# Substitutions in a nanobody directed at a Geobacteraceae plasmid stabilization protein

The target is a plasmid stabilization protein from Geobacteraceae.

Target sequence: MNIRFLEPAQNELDDAFDWYEMEQSGLGHRFLAEIQSALKRITVFPDSCSVIAPGLRRCMTRKFPYILVYGVERDTVIVVAVAHMHRRPRYWQGR

Starting nanobody, numbered sequentially: QVQLVESGGGSVQAGGSLRLSCAASGSSISDYIMAWFRQAPGKGREGVAVIGDDTYYADAVKGRFTISQDNAKNTLYLQMNSLKPEDTAMYYCAADTIILSPRYPHFPELYEYWGQGTQVTVSS

This is the structural model for those sequences.
């Protein structure tokens, strides 16, 4: 399966990376590796994460307080949001 | 799961050329993002070149190194020209199934599969 980020989700990933690197050198690299690990699980088991709306699911990361909101279109995982757990629920609606 | 074996390393004088090969087995390299990394003594692994949808080169090697792949032979290549003593390192082939962003293709933490490496030594 292919992976594609919506632009707002890409910006969230990049902003989180920058924030973790400011906290501690190398922490952003570990954050990226955790996001990548979660995406690989999604591409193998695209239906295993919780449904949160028609055509949308969320998957929790294991080591960071982030969730991935995604949908599946044909053979592609579309990442709709890379969200910190303390953000407002469903702030990504409309994307 | 892909297995990777590098070859083509050796000793060469500054200004010379080498061509590294990475033979893959177990899976087709067309399904992977393929990369070359290097590690000089006492340093971390650094990204040299990545080939996927787009191609990445480290600034230190732009214009001198060329990454390519031959899907029919299931082999990744690194053509290294105008070699400098600073290029002396163990060179590693690496593979992964996804790229998170054009910003990060050279981060070694993002690659799951690695070869054992081939030594390149450039004498002045």
């Amino acid at each position: 399966m292919n992976i594609r980020f919506l632009e707002p989700a890409q910006n969230e990933l990049d902003d989180a990376f920058d924030w973790y690197e400011m906290e501690q050198s190398g922490l952003g690299h570990r954050f990226l590796a955790e996001i990548q690990s979660a995406l690989k699980r999604i591409t193998v088991f695209p239906d295993s994460c919780s449904v949160i709306a028609p055509g949308l699911r969320r998957c929790m990361t294991r080591k960071f307080p982030y969730i991935l909101v995604y949908g599946v279109e044909r053979d592609t995982v579309i990442v709709v949001a890379v969200a910190h757990m303390h953000r407002r629920p469903r702030y990504w609606q409309g994307r | 799961q892909v297995q990777l074996v590098e070859s083509g390393g050796g000793s060469v004088q500054a200004g010379g050329s080498l061509r590294l090969s990475c033979a893959a087995s177990g899976s087709s390299i067309s399904d992977y993002i393929m990369a070359w990394f290097r590690q000089a003594p006492g340093k971390g692994r650094e990204g040299v070149a990545v080939i996927g949808d787009d191609t990445y080169y480290a600034d230190a090697v732009k214009g001198r190194f060329t990454i390519s792949q031959d899907n029919a032979k299931n082999t990744l290549y690194l053509q290294m020209n105008s070699l400098k003593p600073e290029d002396t390192a163990m060179y590693y082939c690496a593979a992964d199934t996804i790229i998170l962003s054009p910003r990060y293709p050279h981060f070694p933490e993002l690659y799951e599969y690695w070869g054992q490496g081939t030594q390149v030594t450039v004498s002045s």

All structures and binding effects described here are predicted, not measured.

## 1. Position 32

The first design changes the binder's tyrosine 32, a CDR1 residue with no stable target contact, to asparagine. Predicted binding is down. Asn32 makes no stable contact either, so the contacts do not explain the loss.

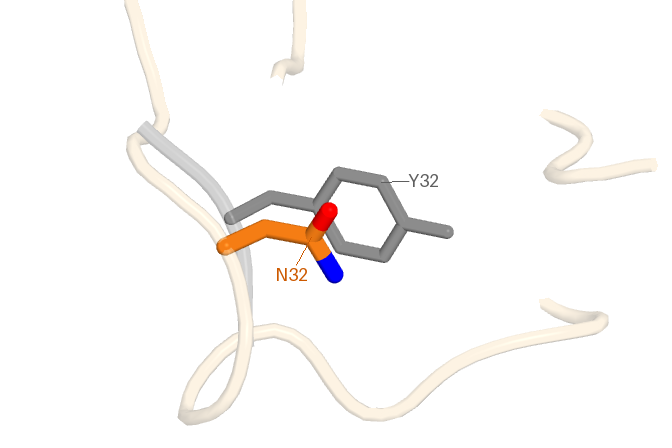
Tyrosine 32 to asparagine, with no target residue near enough to draw; close-ups show old side chains in gray, new ones in orange and target residues in blue. Only one of the repeated predictions is pictured each time, with dashes for its possible hydrogen bonds; a bond that most other predictions lack is treated as absent in the text.

## 2. Positions 98, 104 and 109

Three substitutions fall in CDR3, as do all subsequent ones: isoleucine 98 to leucine, tyrosine 104 to phenylalanine and glutamate 109 to serine. Ile98 packs against the target's Ile3, Gln36, Leu39 and Lys40, while Tyr104 and Glu109 hydrogen-bond to its Asp14 and His29, respectively. The combination greatly weakens predicted binding. No reliable complex emerges; lost hydrogen bonds may contribute, but the effects cannot be separated.

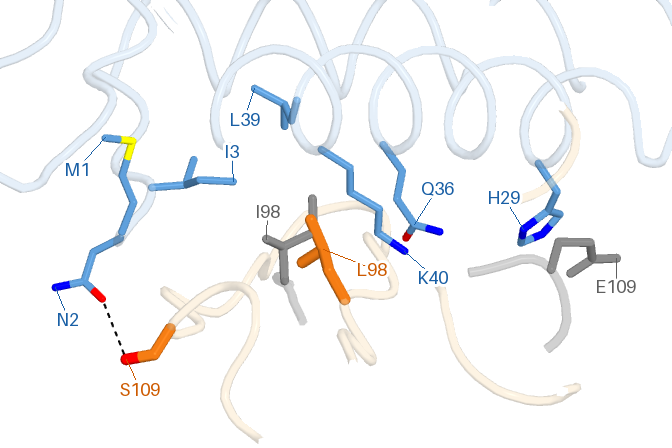
Isoleucine 98 to leucine and glutamate 109 to serine, near target Ile3, His29, Gln36, Leu39 and Lys40.

## 3. Positions 96, 100 and 112

This design changes aspartate 96 to glutamate, leucine 100 to proline and glutamate 112 to aspartate. Both original acids form salt bridges with target Lys40, and Leu100 rests against target Phe5, Leu32 and Gln36. Bearing these substitutions, the binder is expected to bind far less strongly. Its placement is uncertain. The acids keep their charge but change their reach, and proline may distort the loop.

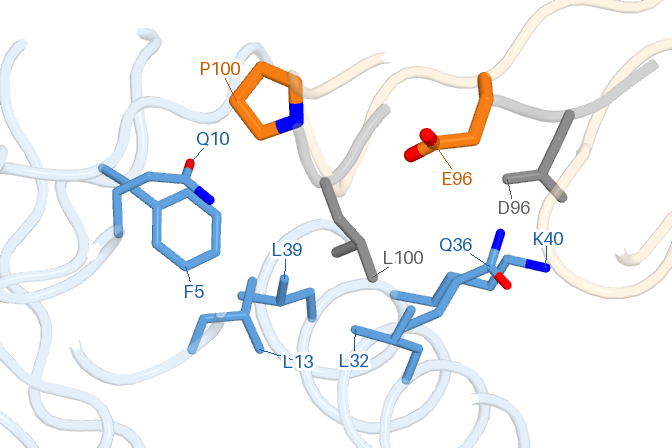
Leucine 100 to proline and aspartate 96 to glutamate, near target Phe5, Leu32, Gln36 and Lys40.

## 4. Position 103

The substitution is arginine 103 to tyrosine, at a residue that forms a salt bridge with target Asp18. Following it, modelled binding is reduced. Tyr103 only grazes target Asp14, and a new hydrogen bond from binder Ser101 to target Gln10 apparently cannot replace the charge pair.

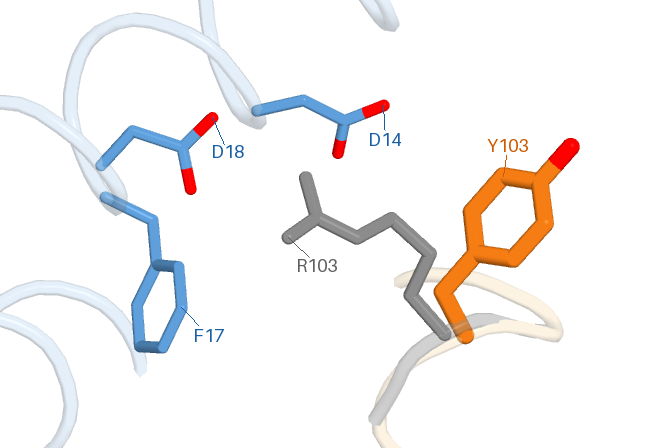
Arginine 103 to tyrosine, beside target Asp14, Phe17 and Asp18.

## 5. Positions 103, 107 and 110

Arginine 103 to tyrosine now accompanies phenylalanine 107 to tyrosine and leucine 110 to asparagine. Phe107 lies against target Phe17, His29 and Leu32, and Leu110 against target Leu32, Ala33 and Gln36. The set renders the binder much less potent in predicted binding. No dependable structure results, but polar groups beside Leu32 may compound the loss of the arginine.

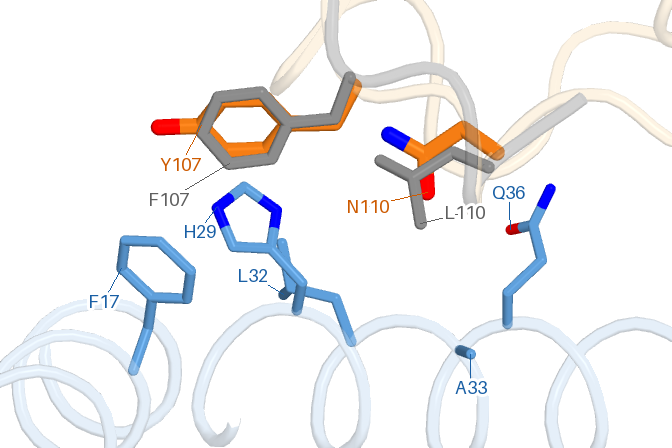
Phenylalanine 107 to tyrosine and leucine 110 to asparagine, near target Phe17, His29, Leu32, Ala33 and Gln36.

## 6. Position 100

Leucine 100 to tyrosine enlarges the side chain touching target Phe5, Leu32 and Gln36. Computed binding is down against the incumbent, still the starting design. Tyr100 keeps Gln36 but exchanges Phe5 and Leu32 for Leu39, while binder Arg103 switches from target Asp18 to Asp14. The ring probably fits poorly and shifts the loop.

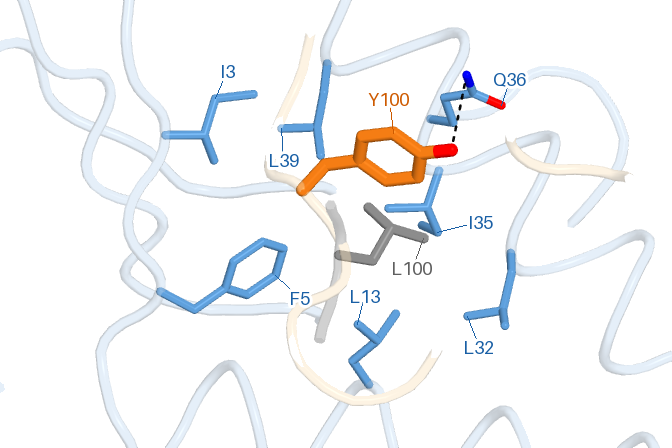
Leucine 100 to tyrosine, among target Phe5, Leu32, Gln36 and Leu39.

## 7. Positions 100, 104 and 110

This design combines leucine 100 to histidine, tyrosine 104 to aspartate and leucine 110 to methionine. All three original residues touch target Leu32. Together, the substitutions sharply weaken predicted binding. The binder cannot be placed with confidence. Plausibly, hydrophobic packing suffers and Asp104 repels target Asp14.

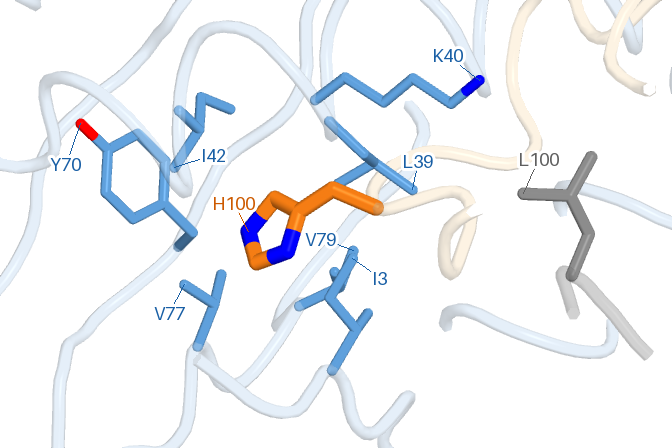
Leucine 100 to histidine, overlaid on the earlier design's pose, with target Ile3, Leu39, Lys40 and Ile42.

## 8. Positions 98, 99 and 110

The substitutions are isoleucine 98 to valine, isoleucine 99 to phenylalanine and leucine 110 to methionine. Ile98 and Leu110 both pack against target Gln36 and hydrogen-bond to it through backbone atoms; Ile99 has no lasting contact. Bearing all three, the binder is predicted to bind more strongly and becomes the incumbent.

Val98 preserves the isoleucine's contacts, Phe99 gains none and Met110 gives up target Ala33. Binder Leu100 now reaches target Leu13, suggesting a better-seated loop, though no single substitution can be credited.

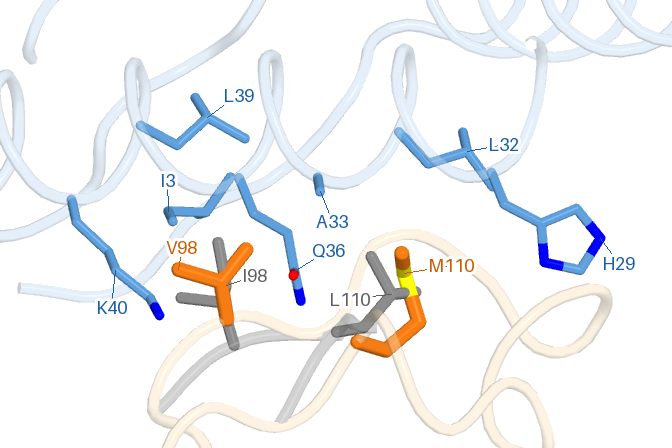
Isoleucine 98 to valine and leucine 110 to methionine, near target Ile3, Leu32, Gln36, Leu39 and Lys40.

## 9. Position 105

Proline 105 to valine alters a residue with no persistent target contact. Following this substitution, predicted binding is enhanced, and Val105 is carried forward. It also lacks persistent contacts, which leaves the gain unexplained; relief of proline's backbone constraint is one possibility.

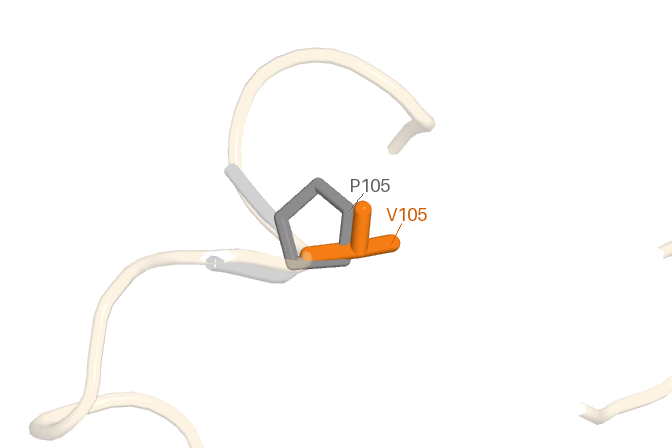
Proline 105 to valine, with no target residue near enough to draw.

## 10. Position 106

Histidine 106 to phenylalanine changes the neighboring residue, likewise without a stable target contact. It renders the binder neither appreciably more nor less potent in modelled binding, and His106 stays. Phe106 does not engage the target either, which probably explains the tolerance.

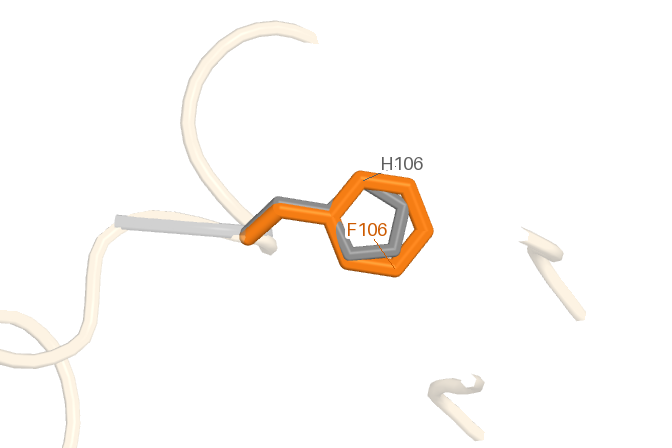
Histidine 106 to phenylalanine, with no target residue within drawing range.

## 11. Position 104

Tyrosine 104 to glycine removes a side chain that hydrogen-bonds to target Asp14 and packs against target Phe17 and Leu32. Predicted binding is sharply down.

Gly104 merely brushes Leu32. Binder Leu100 and Ser101 find new contacts, but binder Val98 loses target Leu39 and its backbone hydrogen bond to Gln36. The tyrosine appears to anchor the loop, serving polar and hydrophobic partners at once.

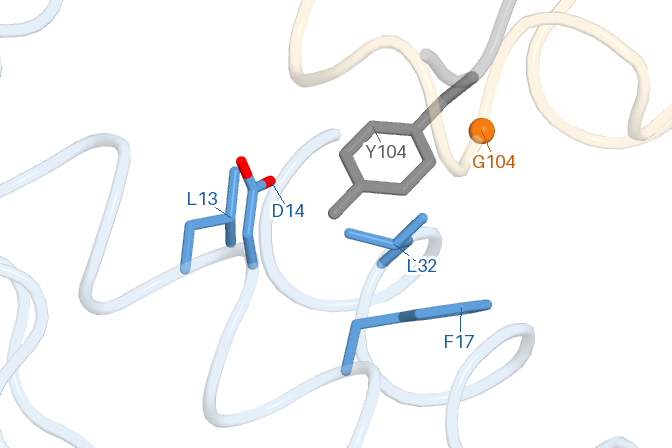
Tyrosine 104 to glycine, beside target Leu13, Asp14, Phe17 and Leu32.

## 12. Positions 96, 103 and 110

This design carries aspartate 96 to arginine, arginine 103 to tyrosine and methionine 110 to leucine. Asp96 and Arg103 pair with target Lys40 and Asp18, respectively, and Met110 touches target Leu32 and Gln36. The combination greatly weakens computed binding. No credible arrangement is obtained, although both charge pairs are removed and Arg96 would probably repel Lys40.

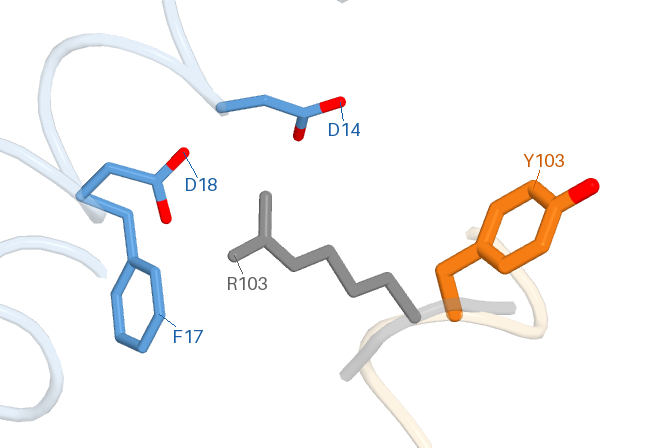
Arginine 103 to tyrosine, overlaid on the earlier design's pose, near target Asp14, Phe17 and Asp18.

## 13. Position 101

Serine 101 to glycine trims a residue that just skims target Gln10. Bearing this substitution, the binder is expected to bind more strongly, and it replaces the incumbent.

Gly101 remains marginal, but the backbone of binder Leu100 now hydrogen-bonds to Gln10. Binder Arg103 shifts its packing from target Phe17 to Asp14, and binder Val98 loses its backbone bond to target Gln36. Glycine's flexibility may let the loop settle more favorably.

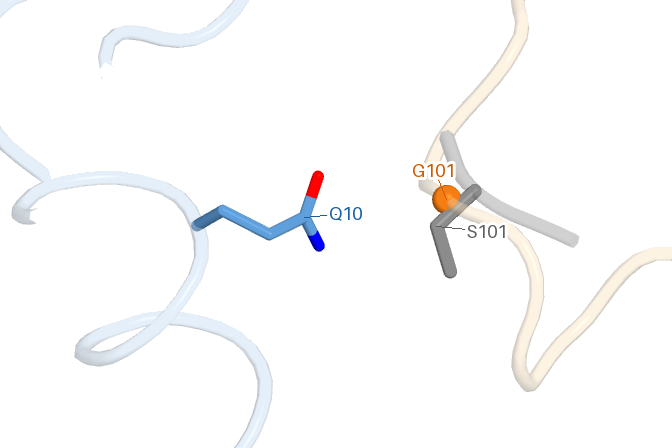
Serine 101 to glycine, beside target Gln10.

## 14. Position 109

Glutamate 109 to alanine removes the carboxylate that hydrogen-bonds to target His29. Following the substitution, predicted binding is reduced. Ala109 makes only slight contact with target Gln36, so the missing hydrogen bond is the likely cause.

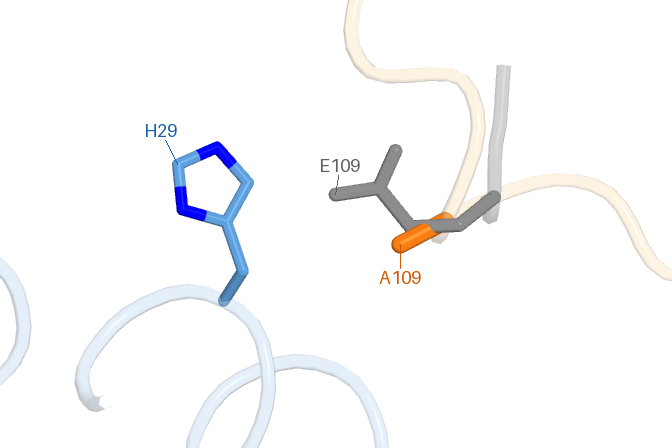
Glutamate 109 to alanine, beside target His29.

## 15. Positions 103, 110 and 112

The substitutions are arginine 103 to phenylalanine, methionine 110 to threonine and glutamate 112 to tyrosine. The original residues meet target Asp18, Leu32 and Lys40, respectively. The set renders the binder far less potent in predicted binding.

Phe103 disengages, Thr110 retains only its backbone hydrogen bond to target Gln36, and Tyr112 scarcely reaches Lys40. Binder Leu100 also loses target Phe5 and Leu13. Lost salt bridges and poorer packing probably both contribute.

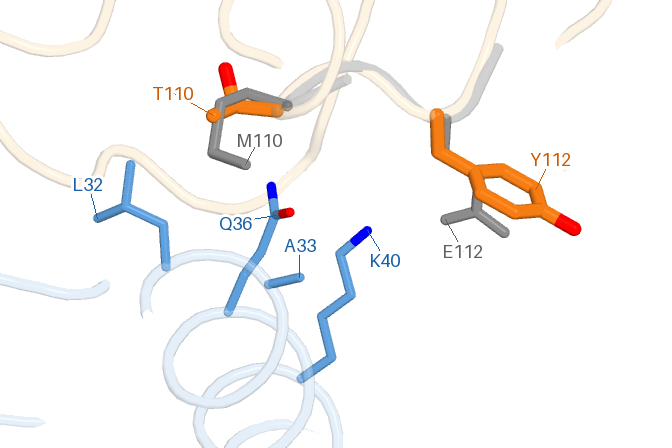
Methionine 110 to threonine and glutamate 112 to tyrosine, near target Leu32, Ala33, Gln36 and Lys40.

## 16. Position 110

Methionine 110 to histidine replaces a residue that packs against target Leu32 and makes a backbone hydrogen bond to target Gln36. Computed binding is essentially flat, and Met110 stays.

His110 keeps those contacts and adds packing and hydrogen bonds with target His29 and Gln36. However, binder Leu100 loses target Phe5 and Leu13, and binder Phe107 loses target Phe17, apparently offsetting the gains.

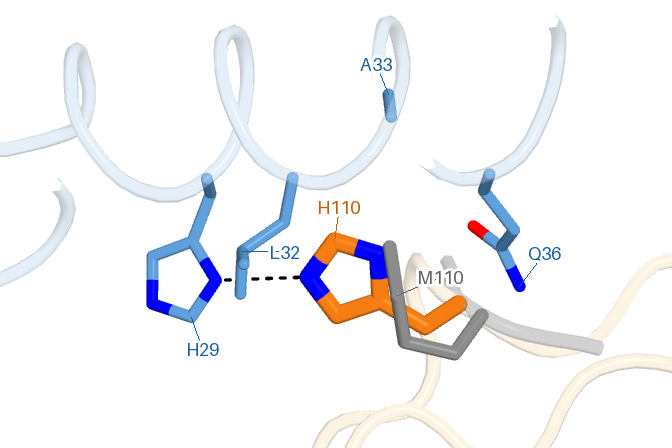
Methionine 110 to histidine, among target His29, Leu32, Ala33 and Gln36.

## The final design and the target's preferences

Design 13 is the best overall, with a confidently modelled interface and much stronger predicted binding than the start. It carries Val98, Phe99, Gly101, Val105 and Met110.

Final sequence: QVQLVESGGGSVQAGGSLRLSCAASGSSISDYIMAWFRQAPGKGREGVAVIGDDTYYADAVKGRFTISQDNAKNTLYLQMNSLKPEDTAMYYCAADTVFLGPRYVHFPEMYEYWGQGTQVTVSS

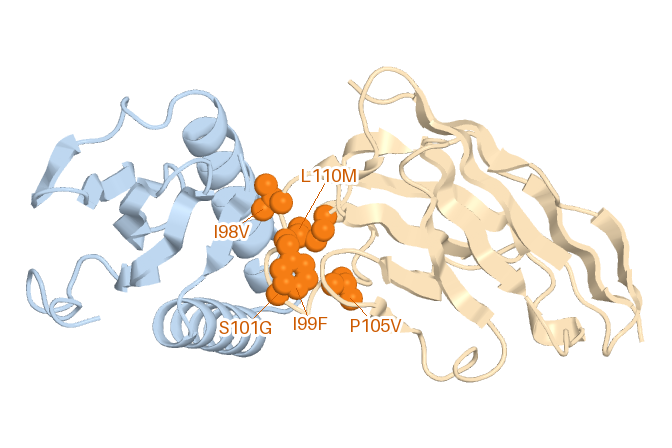
The final complex, with the target in pale blue, the binder in pale orange and side chains that differ from the start as orange spheres.

CDR3 carries the interface across a largely helical target surface. The predictions favor a hydrophobic center: binder Val98 against target Ile3 and Leu39, Leu100 against Phe5, Leu13 and Leu32, and Tyr104 and Phe107 against Phe17 and Leu32. Binder position 110 also covers Leu32 and accepts methionine or histidine.

Around this center, they favor complementary polar groups: binder Arg103 for target Asp18, the Tyr104 hydroxyl for Asp14, and Glu109 for His29. Binder Asp96 and Glu112 pair with target Lys40, although neither is varied alone. Binder Gly101 and Val105 are preferred despite little or no direct contact.

The predictions disfavor truncating binder Tyr104 or Glu109, replacing Arg103 with an aromatic residue, and placing tyrosine at 100 or asparagine at 32. They also argue against adding contacts at the expense of the hydrophobic center.